The starting design is a 115-residue nanobody directed against a transposase IS200-like domain-containing protein from Bacteroidota. All structures and outcomes described here are computational predictions, with no experimental confirmation.

Target sequence: MFITCNSLQNGRNFTATIHQWKQCLTDNRCKDIIIECLQSMVHNKQLELNAFAIMNNHVHIIWQPLGVYPPAQIHSFFTNFTGKQIKNILALHQPTLLEELRFKNLNRVYQIWK

Starting nanobody sequence: QVQLQESGGGLVQAGGSLRLSCAVSGIIAGMTIDYWYRQAPGKQRELVAIILSSGDTAYADSAKGRFTISRDNTKNTVYLQMDNLKPEDTAVYYCNAANFYGSYWGQGTQVTVSS

Modelled complex:
Amino acid sequence: MFITCNSLQNGRNFTATIHQWKQCLTDNRCKDIIIECLQSMVHNKQLELNAFAIMNNHVHIIWQPLGVYPPAQIHSFFTNFTGKQIKNILALHQPTLLEELRFKNLNRVYQIWK
Amino acid sequence: QVQLQESGGGLVQAGGSLRLSCAVSGIIAGMTIDYWYRQAPGKQRELVAIILSSGDTAYADSAKGRFTISRDNTKNTVYLQMDNLKPEDTAVYYCNAANFYGSYWGQGTQVTVSS
């Protein structure tokens, strides 16, 4: 049973999956990037955070976008920021894993989130 | 307006040390992840070091054991302590800060290591 405080909000459940289900989040620094992003978005009143779980290859988040922020914009903020910072950690510590996520026809362009 | 400014570069003999500073003027919204990059002539810019808002760090293999990234939140300044410098470390060094809203770059500081 779940009770929401904002009945007119778009999207309450958000799942992001690492491209090809790769285990990119095993390093705690990658998990910390996700937590910091969520904390920043709450602090800036972009969303209300209800719950989250961080697995090694995906995240589950229950959130409610606030104010004038459409859900797609909140999704884009999250994936763009966390994807870039996670890529940087992987480049230093798991470069073979990162190479598996490279865009086929682009040099040094990687897809982190599906 | 946010500006990042590197300082502390210069000419140093091999085996020497330098400390680079990256000072932030203006207000960056929220906490940042901070980076040092470098670019040698004719090469692509490469990542050297990362410091997370938690204080956790990561280093490129070429920097491990010789370079130390740190941050002083009271001065809004990020540092790169570079020890046992080699001619291969000659490059322009750039600081970069990233948060939810974007990415901010300094103008770079030249480091030249003579043999």

Residues are numbered sequentially along each chain, without an antibody numbering scheme. The nanobody lies across a mostly helical surface. In CDR1, its Ile33 rests on the target's Gln85, and Tyr35 hydrogen-bonds to Gln85 and Asn88. CDR2 meets target residues Arg29, Glu36, Asn88, Ile89, Leu92 and His93. In CDR3, Phe100 packs against the target's Met41, Gln46 and Phe77, while Tyr101 hydrogen-bonds to Asn44. The framework also contributes, with Gln44 and Arg45 bonding to target Arg108, and Leu47 covering Asn88 and Leu92.

Each variant is built on and compared with the best design so far, called the working design.

## N99T

The predicted consequence of N99T is stronger binding. In CDR3, both asparagine and threonine only graze the target's Phe81. The gains lie elsewhere: binder Met31 and Ile33 now pack on Phe81, and Leu52 reaches the target's Ile33, although Ala58 leaves target His93. The benefit may therefore be indirect, through the way the loops settle. N99T enters the working design.

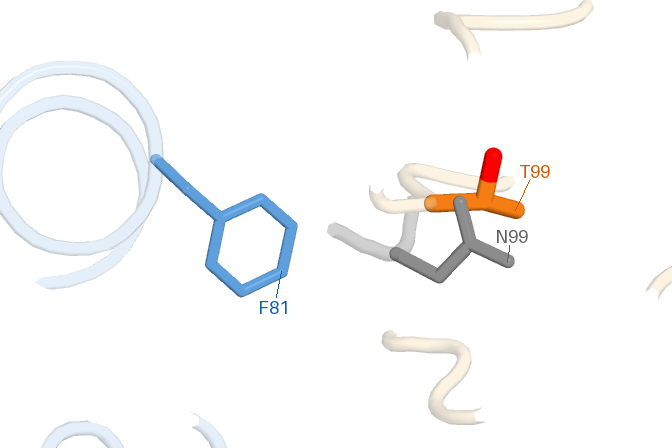
N99T beside target Phe81, with the old side chain in gray, the new one in orange and target residues in blue. In every panel, a dashed line is a polar contact in that particular model; the discussion ignores those that don't recur across predictions.

## Y35F/F100L

The Y35F/F100L variant is predicted to bind worse than the working design. Without its hydroxyl, CDR1 residue 35 still packs on target Asn88 but cannot hydrogen-bond to it or to Gln85. Leu100 retains the target's Met41 and Phe81 but loses Cys37, Ser40 and Phe77, which the larger ring covered. Either loss could be responsible, and neither mutation is kept.

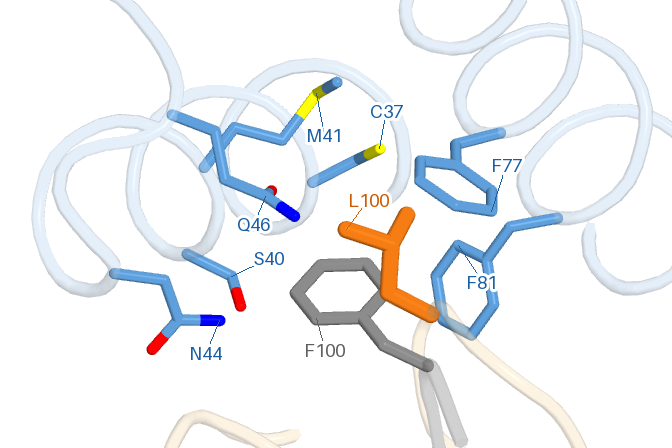
F100L with target Cys37, Ser40, Met41, Phe77 and Phe81.

## Y101L

Modelling places Y101L above the working design. Tyr101 in CDR3 had by this stage only a marginal contact with target Asn44, whereas leucine packs against the target's Phe77. Binder Met31 shifts from Ser40 and Phe81 to Gln39, the Ile33 residues of the two chains meet, and Ala58 regains His93. A smaller side chain plausibly fits better beside Phe77, and Y101L is carried forward.

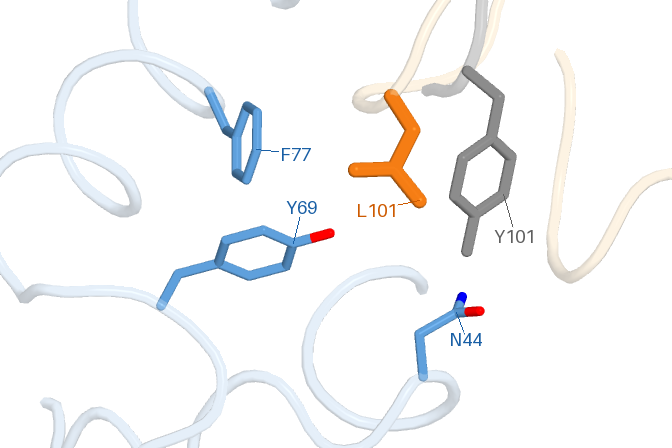
Y101L with target Asn44, Tyr69 and Phe77.

## G30F/A58P

The G30F/A58P form is expected to grip the target less tightly. In CDR1, Phe30 reaches target His43, where glycine had only brushed Ser40. In CDR2, Pro58 keeps alanine's contact with His93. However, binder Ile33 and Ile50 lose the target's Ile33 and Ile89 respectively, and Ser54 loses its hydrogen bond to Glu36. Both mutations restrict the backbone, so either might displace the loops. The pair is discarded.

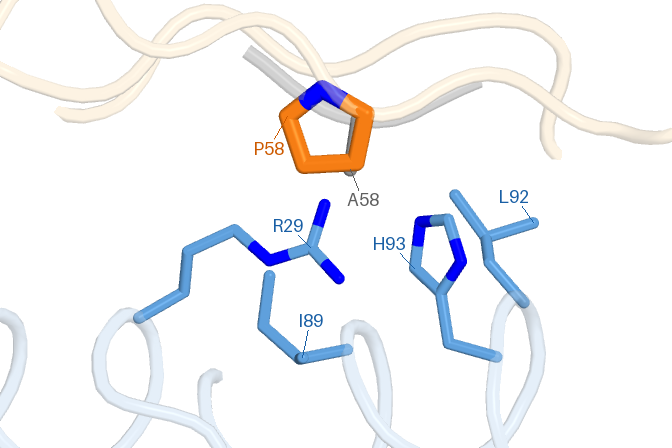
A58P with target Arg29, Ile89, Leu92 and His93.

## Y35K

Y35K leaves predicted binding about the same. Lysine preserves the hydrogen bond to target Gln85 but gives up both bonding and packing with Asn88. Elsewhere, binder Met31 gains Ser40 and Leu101 gains Tyr69, while Ile50 loses Ile89. An aromatic ring thus seems dispensable here, perhaps provided that a donor still reaches Gln85. The working design retains tyrosine.

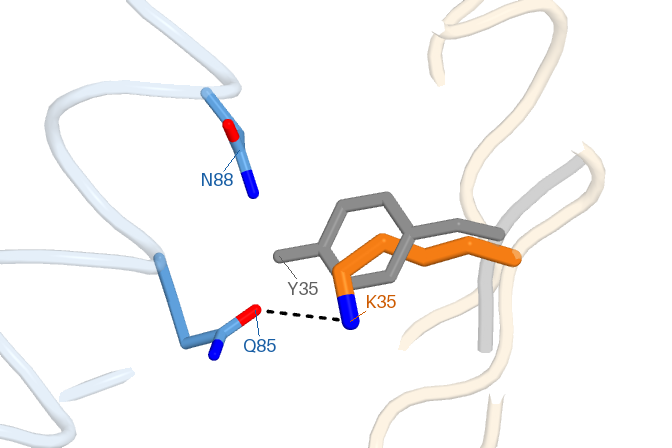
Y35K with target Gln85 and Asn88.

## A58N

The A58N variant is predicted to bind far worse. Ala58 packs against target His93, but with asparagine the nanobody cannot be placed reliably on the target, so there are no new contacts to interpret. One possibility is that this site has little room for a larger, polar group. Alanine stays.

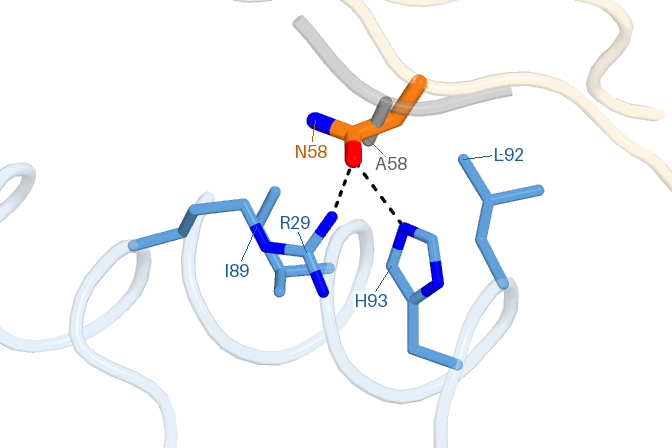
A58N with target Arg29, Ile89, Leu92 and His93.

## T57S

The calculation puts T57S level with the working design. This CDR2 residue hydrogen-bonds to target Arg29 through its backbone, which serine does equally well without threonine's methyl group. Binder Ser54 loses its bond to Glu36 at no evident cost. The mutation is not adopted.

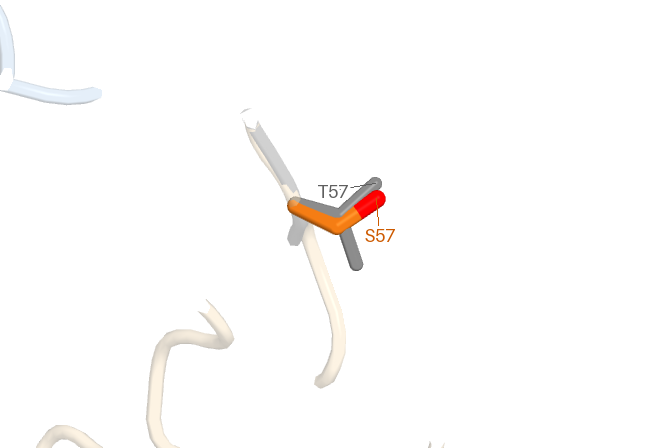
T57S, with no target residue near enough to be drawn.

## S53G/F100Y

The S53G/F100Y form is expected to hold the target more tightly. Gly53 in CDR2 loses serine's side-chain hydrogen bond to target Glu36 but keeps the backbone one. Tyr100 preserves packing on the target's Ser40, Met41, Phe77 and Phe81, leaves Gln46, and exchanges packing on Asn44 for a hydrogen bond. Binder Asp56 gains Arg29, while Met31 loses Gln39.

Tyrosine appears suited to a hydrophobic patch with a polar rim, but glycine's flexibility could also help, and their contributions cannot be separated. Both join the working design.

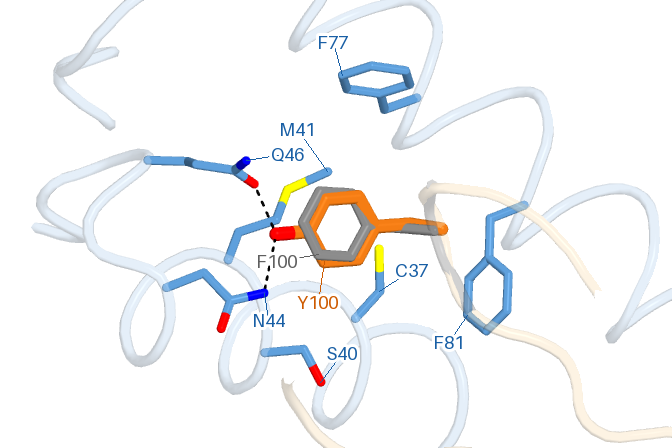
F100Y with target Ser40, Met41, Asn44, Phe77 and Phe81.

## M31R

With M31R, predicted binding is preserved. Met31 in CDR1 packs on target Glu36 and makes a backbone hydrogen bond to Ser40. Arginine merely skims Ser40 and forms no salt bridge with the nearby glutamate. Methionine's contacts appear to count for little, though it remains in the working design.

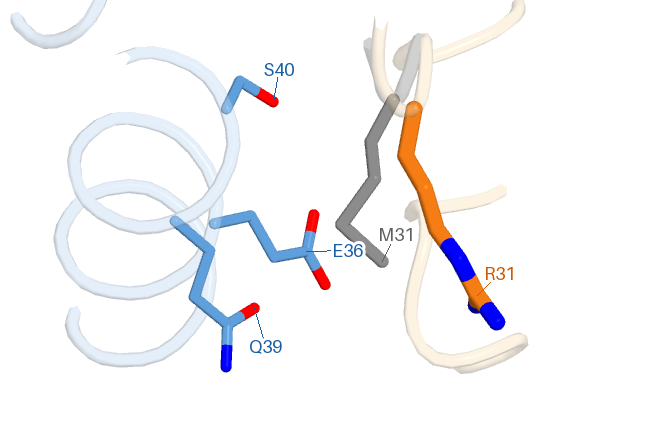
M31R with target Glu36, Gln39 and Ser40.

## L52R

The L52R variant is predicted to be the weaker binder. Leu52 in CDR2 packs on the target's Arg29 and Ile33. Arginine keeps the latter contact and forms salt bridges with Asp32 and Glu36, yet binder Gly53 loses its backbone bond to Glu36, and binder Ile33 and Ile50 part from target Ile33 and Ile89. Exposed salt bridges compete with water and probably cannot repay this disruption. Leucine is retained.

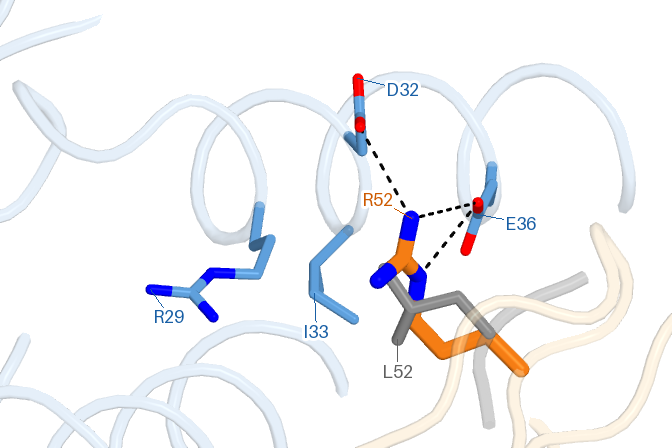
L52R with target Arg29, Asp32, Ile33 and Glu36.

## I50M

In the model, I50M ranks alongside the working design. Methionine covers the same target residues as isoleucine, namely Asn88, Ile89 and Leu92, and framework Gln44 adds packing on Arg108. This CDR2 position seems to accept either a branched or a straight hydrophobic side chain. Ile50 is kept.

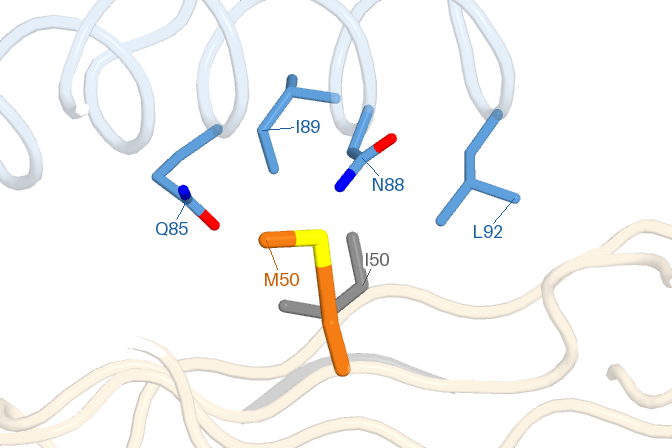
I50M with target Gln85, Asn88, Ile89 and Leu92.

## Y59W

The Y59W form is expected to bind about as tightly. Both rings sit at the edge of the interface in CDR2, scarcely reaching the target's Leu92 and His93, and binder Asp56 loses its packing on Arg29. The larger ring finds no further surface to cover and is not carried forward.

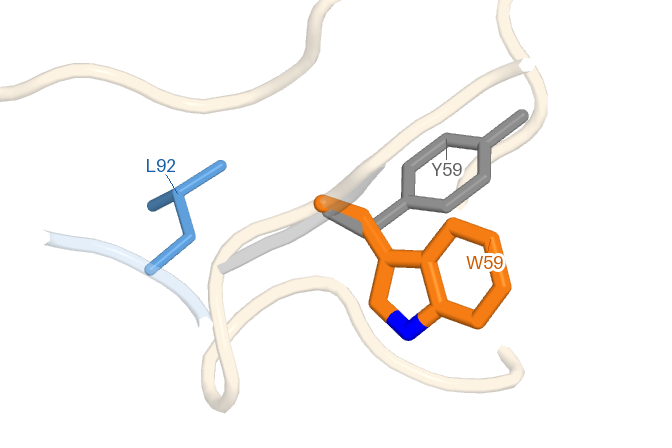
Y59W beside target Leu92.

## I33V

I33V has little effect on predicted binding. The binder's Ile33 packs against the target's Ile33, Phe81 and Gln85, whereas the shorter valine makes only glancing contact with Glu36, Phe81 and Gln85. The contacts do not explain why this loss is tolerated. The working design keeps isoleucine.

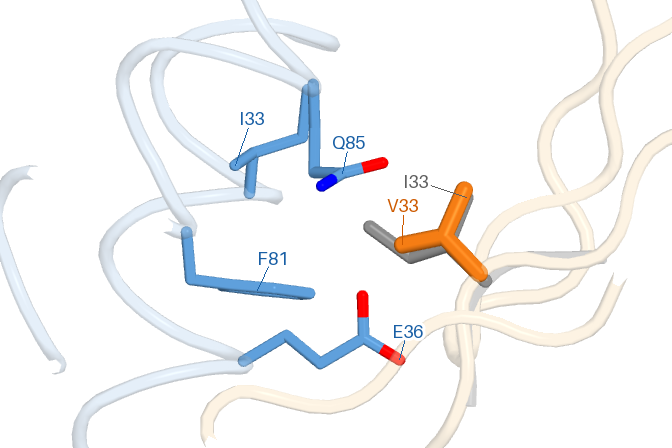
I33V with target Ile33, Glu36, Phe81 and Gln85.

## M31R/D56S

The M31R/D56S variant is predicted to be equivalent to the working design. Arg31 again only skirts target Ser40, giving up methionine's contacts. Ser56 in CDR2 keeps the packing on Arg29 and removes a negative charge close to target Asp32. Since M31R alone was neutral, that repulsion is probably minor. Neither mutation is adopted.

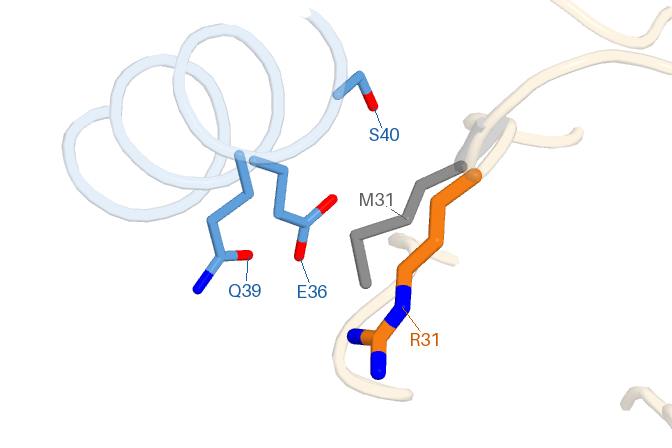
M31R, from the M31R/D56S variant, with target Glu36, Gln39 and Ser40.

## T99L

Modelling places T99L on a par with the working design. Leucine, like threonine, hardly reaches target Phe81, although binder Ala29 gains a backbone hydrogen bond to target Asn44. The earlier gain at position 99 may therefore owe more to removing asparagine than to any property unique to threonine. Thr99 stays.

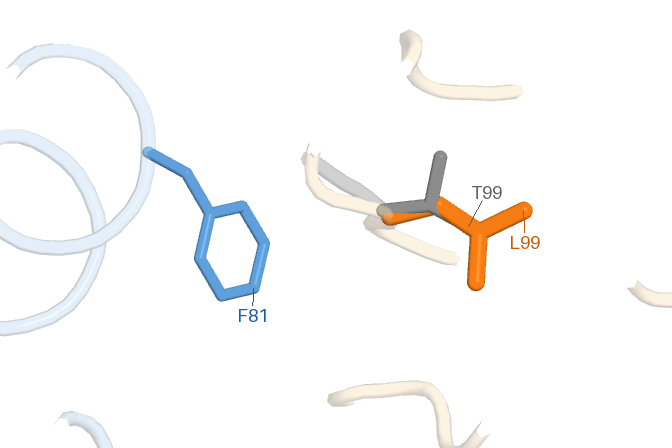
T99L beside target Phe81.

## L101N

The L101N form is expected to grip the target just as firmly. Asparagine keeps leucine's packing on target Phe77 but loses Tyr69, while binder Tyr100 adds packing on Asn44. Two similarly sized residues of different polarity thus perform alike, suggesting that size matters more here than hydrophobicity. Leucine is retained.

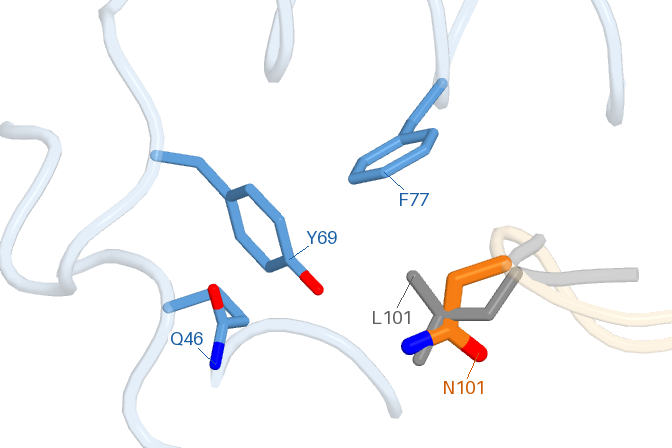
L101N with target Gln46, Tyr69 and Phe77.

## The final design

The best design overall is S53G/N99T/F100Y/Y101L. It is predicted to bind far better than the starting nanobody, and its interface is modelled with confidence.

Final sequence: QVQLQESGGGLVQAGGSLRLSCAVSGIIAGMTIDYWYRQAPGKQRELVAIILGSGDTAYADSAKGRFTISRDNTKNTVYLQMDNLKPEDTAVYYCNAATYLGSYWGQGTQVTVSS

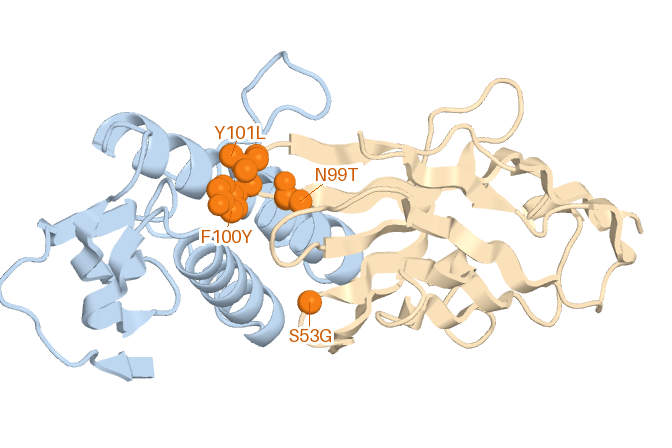
The whole final complex, with the target in pale blue, the binder in pale orange and the side chains that differ from the start as orange spheres.

In CDR3, the predictions favor an aromatic residue at binder position 100 over the target's Met41, Phe77 and Phe81. Tyrosine also bonds to Asn44, although it was tested only together with Gly53. Position 101 does best with a medium-sized side chain against Phe77, and position 99 with threonine or leucine in place of asparagine.

Along the target's Gln85 to His93 stretch, the favored arrangement has a hydrogen-bond donor at binder position 35, hydrophobic side chains at 47 and 50, and a small alanine at 58. Around target Arg29, Ile33 and Glu36, it has leucine at 52, supported by backbone hydrogen bonds from 53, 54 and 57. Binder positions 31, 33, 56, 57 and 59 tolerate the substitutions tried.

The predictions argue most strongly against asparagine at 58, and also against trading leucine's fit at 52 for arginine's salt bridges. Y35F/F100L and G30F/A58P are likewise disfavored, though only as pairs.